# A nanobody against a Burkholderiales helix-turn-helix domain protein

A methionine on a target helix lies against the nanobody's framework as well as its loops. It belongs to a mostly helical site on a helix-turn-helix domain-containing protein from Burkholderiales. All structures and binding effects here are computed, and none is measured.

Target sequence: MRGRPKAPLVLSESQREQLIALTMRRKTAQALALRARIVLACAEGIDNQTVATRQRVTSPTVSKWRSRFINHRVDGLLDAHRAREHRGRSTTPR

Starting nanobody: DVQLQESGGGLVQAGGSLRLSCAASGSISEFLYMGWWRQAPGKEREFVARILGPRFIKLADSVKGRFTISIDSAENTLALQMNRLKPEDTAVYYCFASEVGHYWGQGTQVTVSS

Folding the sequences together gives this model.
Amino acid sequence: MRGRPKAPLVLSESQREQLIALTMRRKTAQALALRARIVLACAEGIDNQTVATRQRVTSPTVSKWRSRFINHRVDGLLDAHRAREHRGRSTTPR
Amino acid sequence: DVQLQESGGGLVQAGGSLRLSCAASGSISEFLYMGWWRQAPGKEREFVARILGPRFIKLADSVKGRFTISIDSAENTLALQMNRLKPEDTAVYYCFASEVGHYWGQGTQVTVSS
């Protein structure tokens, strides 16, 4: 067990394959490929600081995309505009 | 800036075994995933095996039960153990690794004679 437990990031086989495909496709936007790599690494149990170092981002960035995937799966990795379309984002019912 | 070098290819009779190795210029533990692809003459490069961390291995259906992918931490190499080889396994085998970028080796020839 590596340090204090965080909310586990568990991938189904289908989700893992989908994320790997995103990292491998030539036409995947670089930002989306990065986010997929972050999620794959987190699912392996690699701590956020190590993921941040390997992916050349900050620990808050890793934490952001980890949370987005936990809450919304692949849809949570899309740009911020698309992420706001999720029902749980609205703060103004009217 | 990452270099991958395959070794262990050669000529073997059907039913035989070979062990391929892939050496990396940096620490292999820092890759997100690694794997093996192969390309037979006149065909497109096809997936053979992938390892993502020590826990998640995928093999192509055509090699399940015959091939094993592993990481040798002491040697800092990726390995492909190929058993019960068939003429259809004849190809150039490429090591593949991913971290931020995608890296391919130059390939090693495997020839399986009947």
């Amino acid at each position: 067990m590596r340090g204090r437990p965080k909310a586990p990031l568990v991938l189904s086989e289908s989700q893992r394959e989908q994320l790997i495909a995103l990292t491998m496709r030539r036409k995947t936007a670089q930002a989306l490929a990065l986010r997929a790599r972050i999620v794959l690494a987190c699912a392996e149990g690699i701590d956020n600081q190590t993921v941040a170092t390997r992916q050349r981002v900050t620990s808050p960035t890793v934490s952001k995309w980890r949370s987005r995937f936990i809450n919304h799966r692949v849809d949570g990795l899309l740009d911020a505009h698309r992420a706001r379309e999720h029902r749980g984002r609205s703060t103004t019912p009217r | 800036d990452v270099q991958l070098q395959e070794s262990g290819g050669g000529l073997v009779q059907a039913g035989g075994s070979l062990r391929l190795s892939c050496a990396a210029s940096g620490s292999i533990s820092e890759f997100l995933y690694m794997g093996w692809w192969r390309q037979a003459p006149g065909k497109e490069r096809e997936f053979v095996a992938r390892i993502l961390g020590p826990r998640f291995i995928k093999l192509a259906d055509s090699v399940k039960g015959r091939f094993t992918i592993s990481i040798d931490s002491a040697e800092n190499t990726l390995a492909l153990q190929m058993n019960r080889l068939k003429p259809e396994d004849t190809a150039v085998y490429y090591c593949f690794a991913s971290e931020v970028g995608h890296y391919w080796g130059q390939g090693t020839q495997v020839t399986v004679s009947s």

Numbering runs sequentially along each chain, not by an antibody scheme. The target's M24 meets binder W37 of the framework, Y33 of the CDR1 loop, and F96 and H102 of CDR3. In CDR2, binder R50 and R55 form salt bridges with target E17 and E44. Each trial is compared with the parent sequence, meaning the best design so far.

## Contacts across the three loops

Trial 1. Versus the parent sequence, F to Y at position 56 in CDR2 is predicted to bind about equally well. The phenylalanine rests against target R16 and E44, the tyrosine against R16 alone. The added hydroxyl finds no partner, and F56 stays.

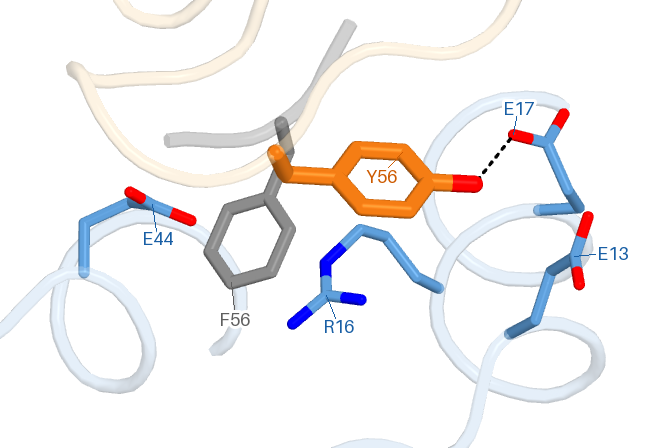
F to Y at position 56 near target R16 and E44, with the old side chain gray, the new one orange and target residues blue. These views use one predicted model apiece and draw its polar contacts as dashes; the text follows the consensus of the predictions, so the two can differ.

Trial 2. For the variant with Y to R at position 33 in CDR1, predicted binding strength shrinks sharply. The tyrosine covers target I20 and M24 and hydrogen-bonds to T23, whereas the arginine variant cannot be placed reliably. A charge probably suits this nonpolar patch poorly. The change is dropped.

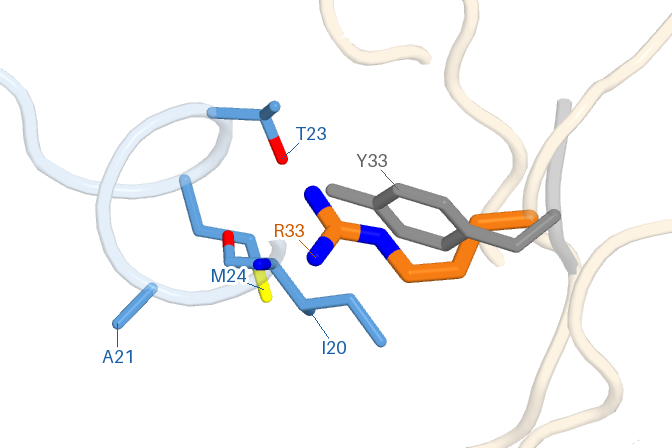
Y to R at position 33, laid onto the parent's pose, near target I20, T23 and M24.

Trial 3. Following E to T at position 99 in CDR3, the modelled complex shows improved binding. The backbone hydrogen bond to target R37 remains, and another forms with Q55. The small, branched threonine may help the loop settle where its backbone can reach both. T99 enters the parent sequence.

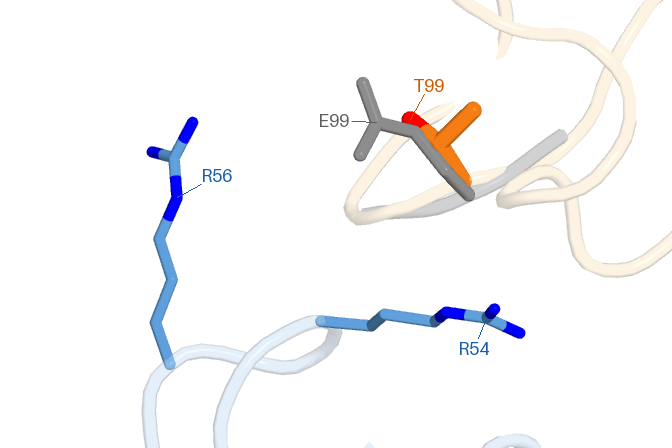
E to T at position 99, with target R54 and R56.

Trial 4. Were the binder to take on F to L at position 56, the expected result would be weaker binding. Leucine keeps target R16 but loses E44. Tyrosine did the same at no cost, so the difference may lie in leucine's lack of a flat face to set against the arginine. F56 stays.

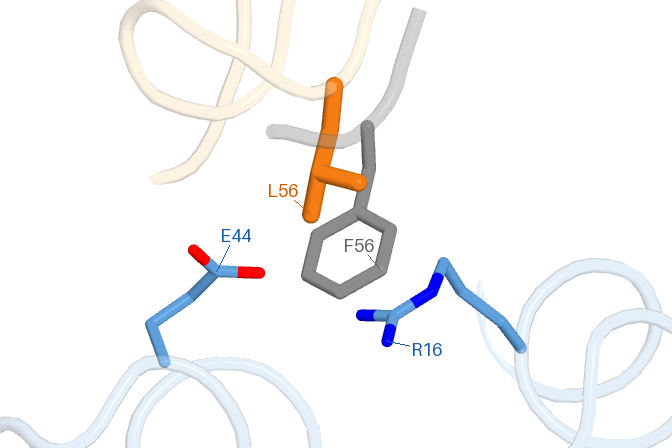
F to L at position 56, with target R16 and E44.

Trial 5. Grafting Y to F at position 33, F to Y at position 56 and V to Y at position 100 onto the parent sequence improves its predicted grip. Binder F33 still covers target I20 and M24 but gives up the hydrogen bond to T23. Binder Y56 lies against R16 and E44, as the phenylalanine did.

In CDR3, Y100 keeps the valine's backbone bond to target R37 and its contact with Q55 and R56, and adds a hydrogen bond to that R56. The new bond is a plausible contributor, but the gain cannot be assigned to one change. All three are kept.

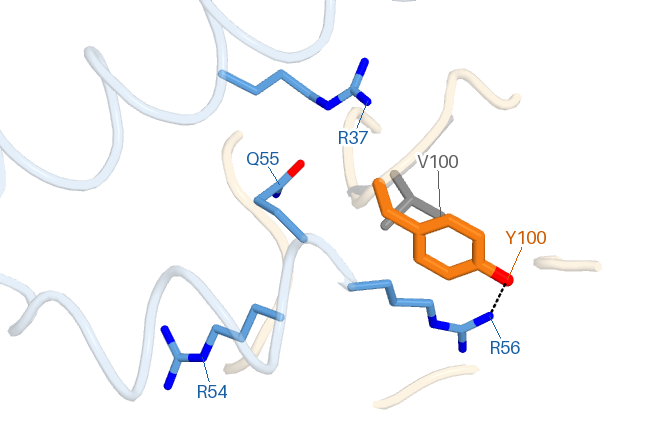
V to Y at position 100, with target R37, Q55 and R56.

Trial 6. The short version for F to T at position 33, G to N at position 53 and Y to W at position 100: likely much worse binding. No dependable pose emerges. Threonine offers less cover for target I20 and M24, asparagine adds bulk where the CDR2 glycine only grazes E44, and tryptophan lacks tyrosine's hydroxyl. Any of these could matter, and none is kept.

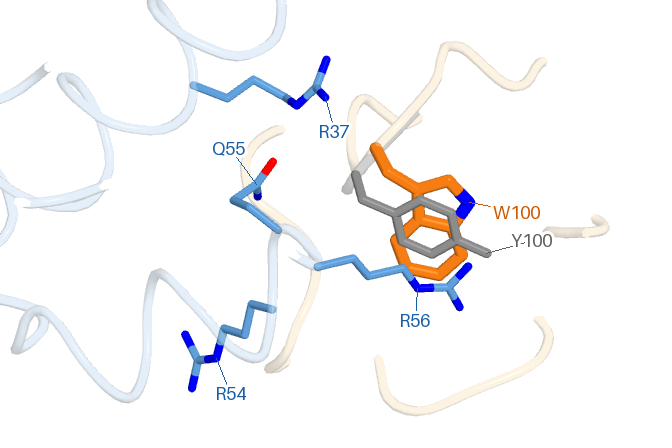
Y to W at position 100, with target R37, Q55 and R56.

Trial 7. Versus the parent sequence, a variant with E to Q at position 30, K to E at position 58 and Y to E at position 100 is predicted to bind far worse. Its placement is uncertain. In the parent, E30 of CDR1 brushes target R54, and K58 of CDR2 forms a salt bridge with target E17. Reversing that lysine's charge could cause repulsion, though the loss of the ring at 100 confounds the reading. All three are discarded.

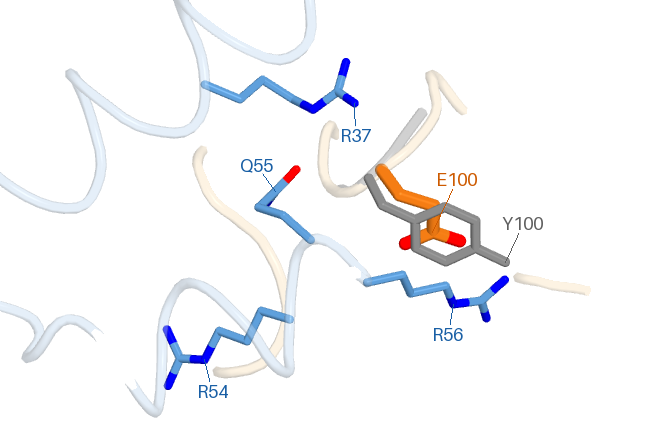
Y to E at position 100, with target R37, Q55 and R56.

## The CDR1 and CDR2 side chains

Trial 8. For the variant with L to Q at position 32 in CDR1, computed binding strength falls steeply. Leucine nestles against target R37, L40 and A41, while glutamine reaches only the first two. A polar amide is probably a poor match for a surface built from leucine, alanine and an arginine's hydrocarbon stem. L32 stays.

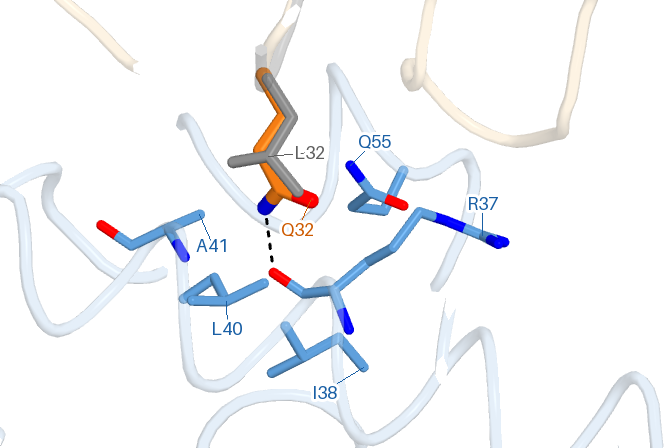
L to Q at position 32, with target R37, L40 and A41.

Trial 9. Following Y to R at position 56, the complex shows improved predicted binding. The arginine preserves contact with target R16 and E44 and adds a salt bridge to E44. It also brings a positive charge close to R16, but the bridge apparently outweighs this. Its flat guanidinium group may also stand in for the ring. The parent sequence now carries R56.

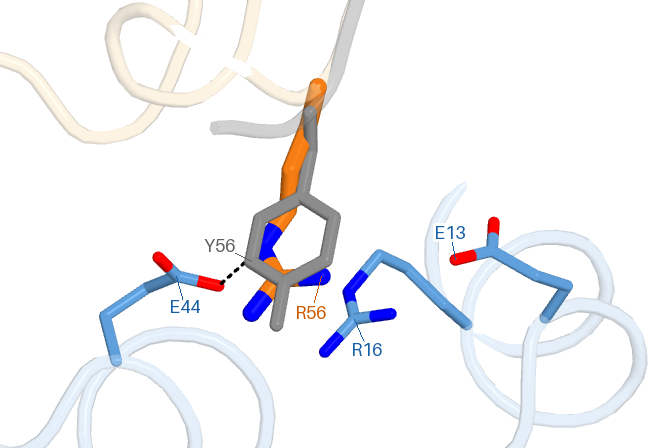
Y to R at position 56, with target R16 and E44.

## The CDR3 loop

Trial 10. Were the binder to take on H to E at position 102, a large loss of binding would be expected. The histidine touches target T23 and hydrogen-bonds to its backbone, while the glutamate variant finds no convincing pose. A carboxylate may be unwelcome beside backbone carbonyls and the nonpolar M24. The change is dropped.

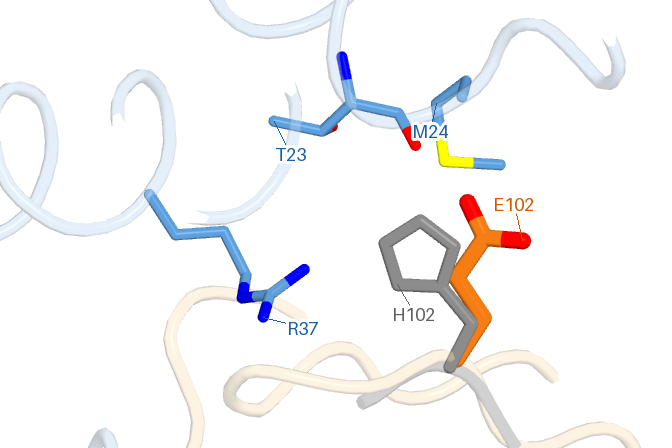
H to E at position 102, laid onto the parent's pose, near target T23, M24 and R37.

Trial 11. Grafting G to F at position 101 onto the parent sequence loosens its modelled grip. Both residues make only glancing contact with target R37, so the contacts do not explain the loss. The loop may rely on glycine's backbone freedom. G101 stays.

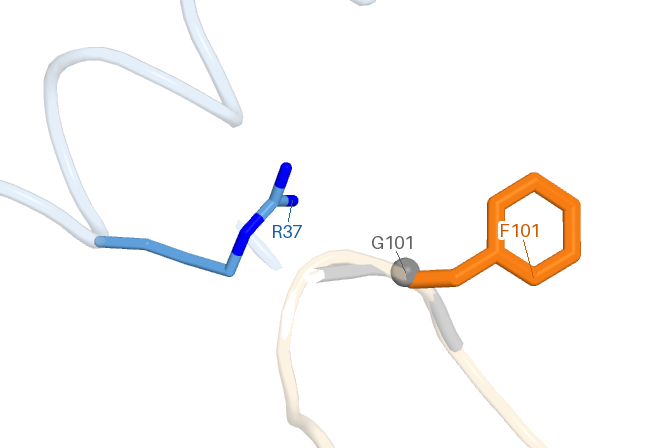
G to F at position 101, with target R37.

Trial 12. The short version for H to F at position 102: likely better binding. The side chain gives up target T23, hydrogen bond included, and settles against M24, while binder W104 loses its own contact with that methionine. A nonpolar ring suits methionine, which may make the exchange worthwhile. F102 is carried forward.

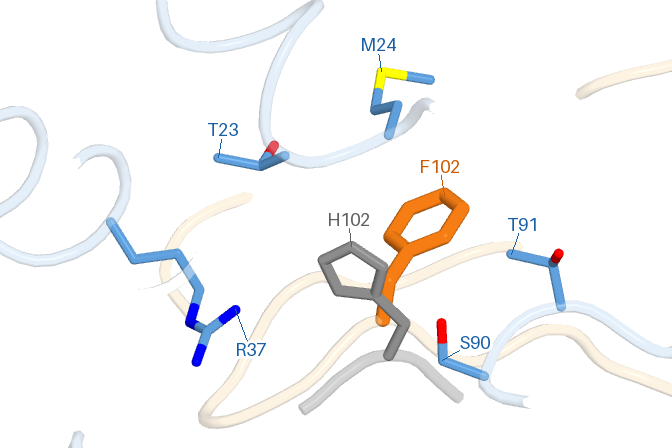
H to F at position 102, with target T23, M24 and R37.

Trial 13. Versus the parent sequence, Y to K at position 100 is predicted to bind worse. The backbone bond to target R37 survives, but the contact with Q55 and the hydrogen bond to target R56 disappear. Lysine still touches that arginine, placing like charges together, which probably adds to the cost. Y100 stays.

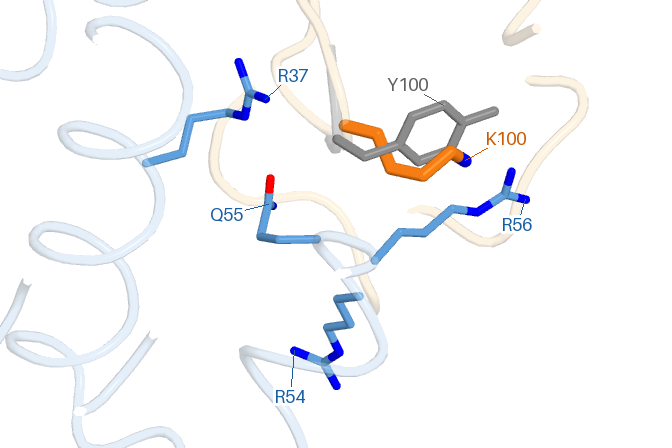
Y to K at position 100, with target R37, Q55 and R56.

## The surface from M24 to Q55

Trial 14. For the variant with E to D at position 30, L to D at position 32 and F to M at position 33, expected binding strength shrinks greatly. No credible pose is found. In the parent, these CDR1 residues meet target R54, the R37/L40/A41 patch and the I20/M24 pair, respectively. Aspartate at 32 is a natural suspect given the glutamine result, but it is not tested alone. None is kept.

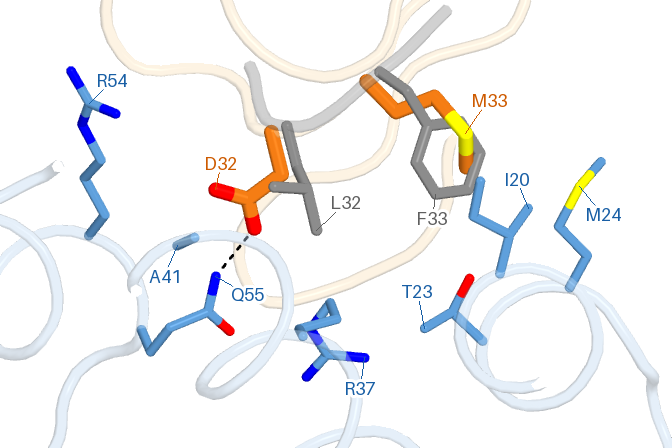
L to D at position 32 and F to M at position 33, with target I20, M24, R37 and A41.

Trial 15. Following F to S at position 102, the complex shows essentially unchanged predicted binding. Serine leaves target M24 and hydrogen-bonds to the T23 backbone, while binder W104 returns to the methionine. The two arrangements seem to balance, so a ring is not required here. Histidine makes a similar bond, and the contacts leave it unclear why only serine matches phenylalanine. F102 stays.

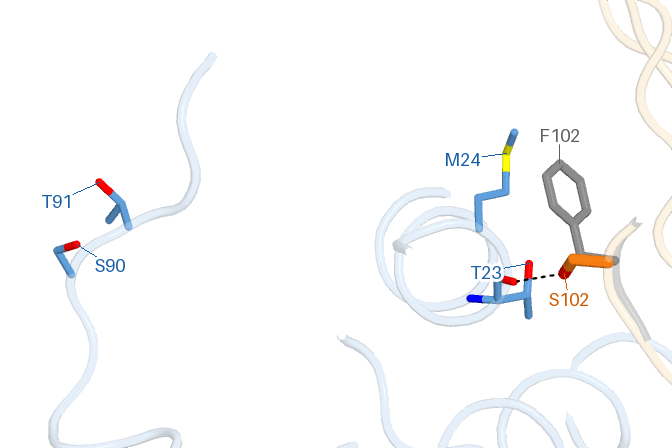
F to S at position 102, with target T23 and M24.

Trial 16. Were the binder to take on T to E at position 99, the predicted result would be a large loss of binding. The backbone bond to target Q55 holds but the one to R37 goes, and a new contact between binder F33 and target T23 does not compensate. As in trial 3, only threonine supports both bonds, which suggests an effect on loop shape. T99 stays.

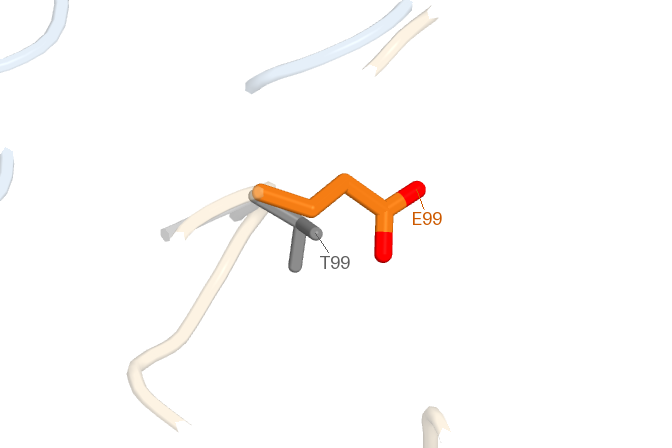
T to E at position 99, with no target residue close enough to be drawn.

## What this target wants

The best design is the one from trial 12, predicted to bind far better than the start. It differs by F33, R56, T99, Y100 and F102.

Best sequence: DVQLQESGGGLVQAGGSLRLSCAASGSISEFLFMGWWRQAPGKEREFVARILGPRRIKLADSVKGRFTISIDSAENTLALQMNRLKPEDTAVYYCFASTYGFYWGQGTQVTVSS

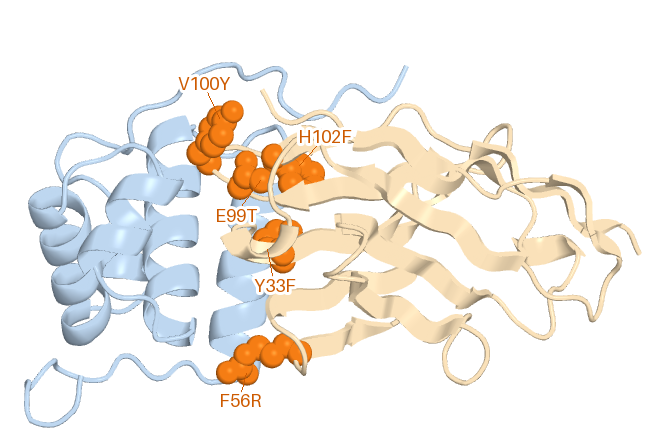
The whole final complex, with the target pale blue, the binder pale orange and side chains that differ from the start as orange spheres.

The predictions favor a nonpolar center: leucine at binder position 32 against target R37, L40 and A41, and an aromatic ring at 33 over I20 and M24. Binder W37, L52 and F96 extend this cover, though none is varied. In CDR2, arginine at 56 pairs with target E44, while R50 and K58, neither changed alone, pair with E17.

In CDR3, the predictions favor threonine at 99 for its backbone bonds to target R37 and Q55, tyrosine at 100 beside target Q55 and R56, and glycine at 101. Position 102 accepts either phenylalanine against M24 or serine bonded to the T23 backbone.

They disfavor glutamine at 32, arginine at 33, leucine at 56, lysine at 100, phenylalanine at 101, and glutamate at 99 or 102.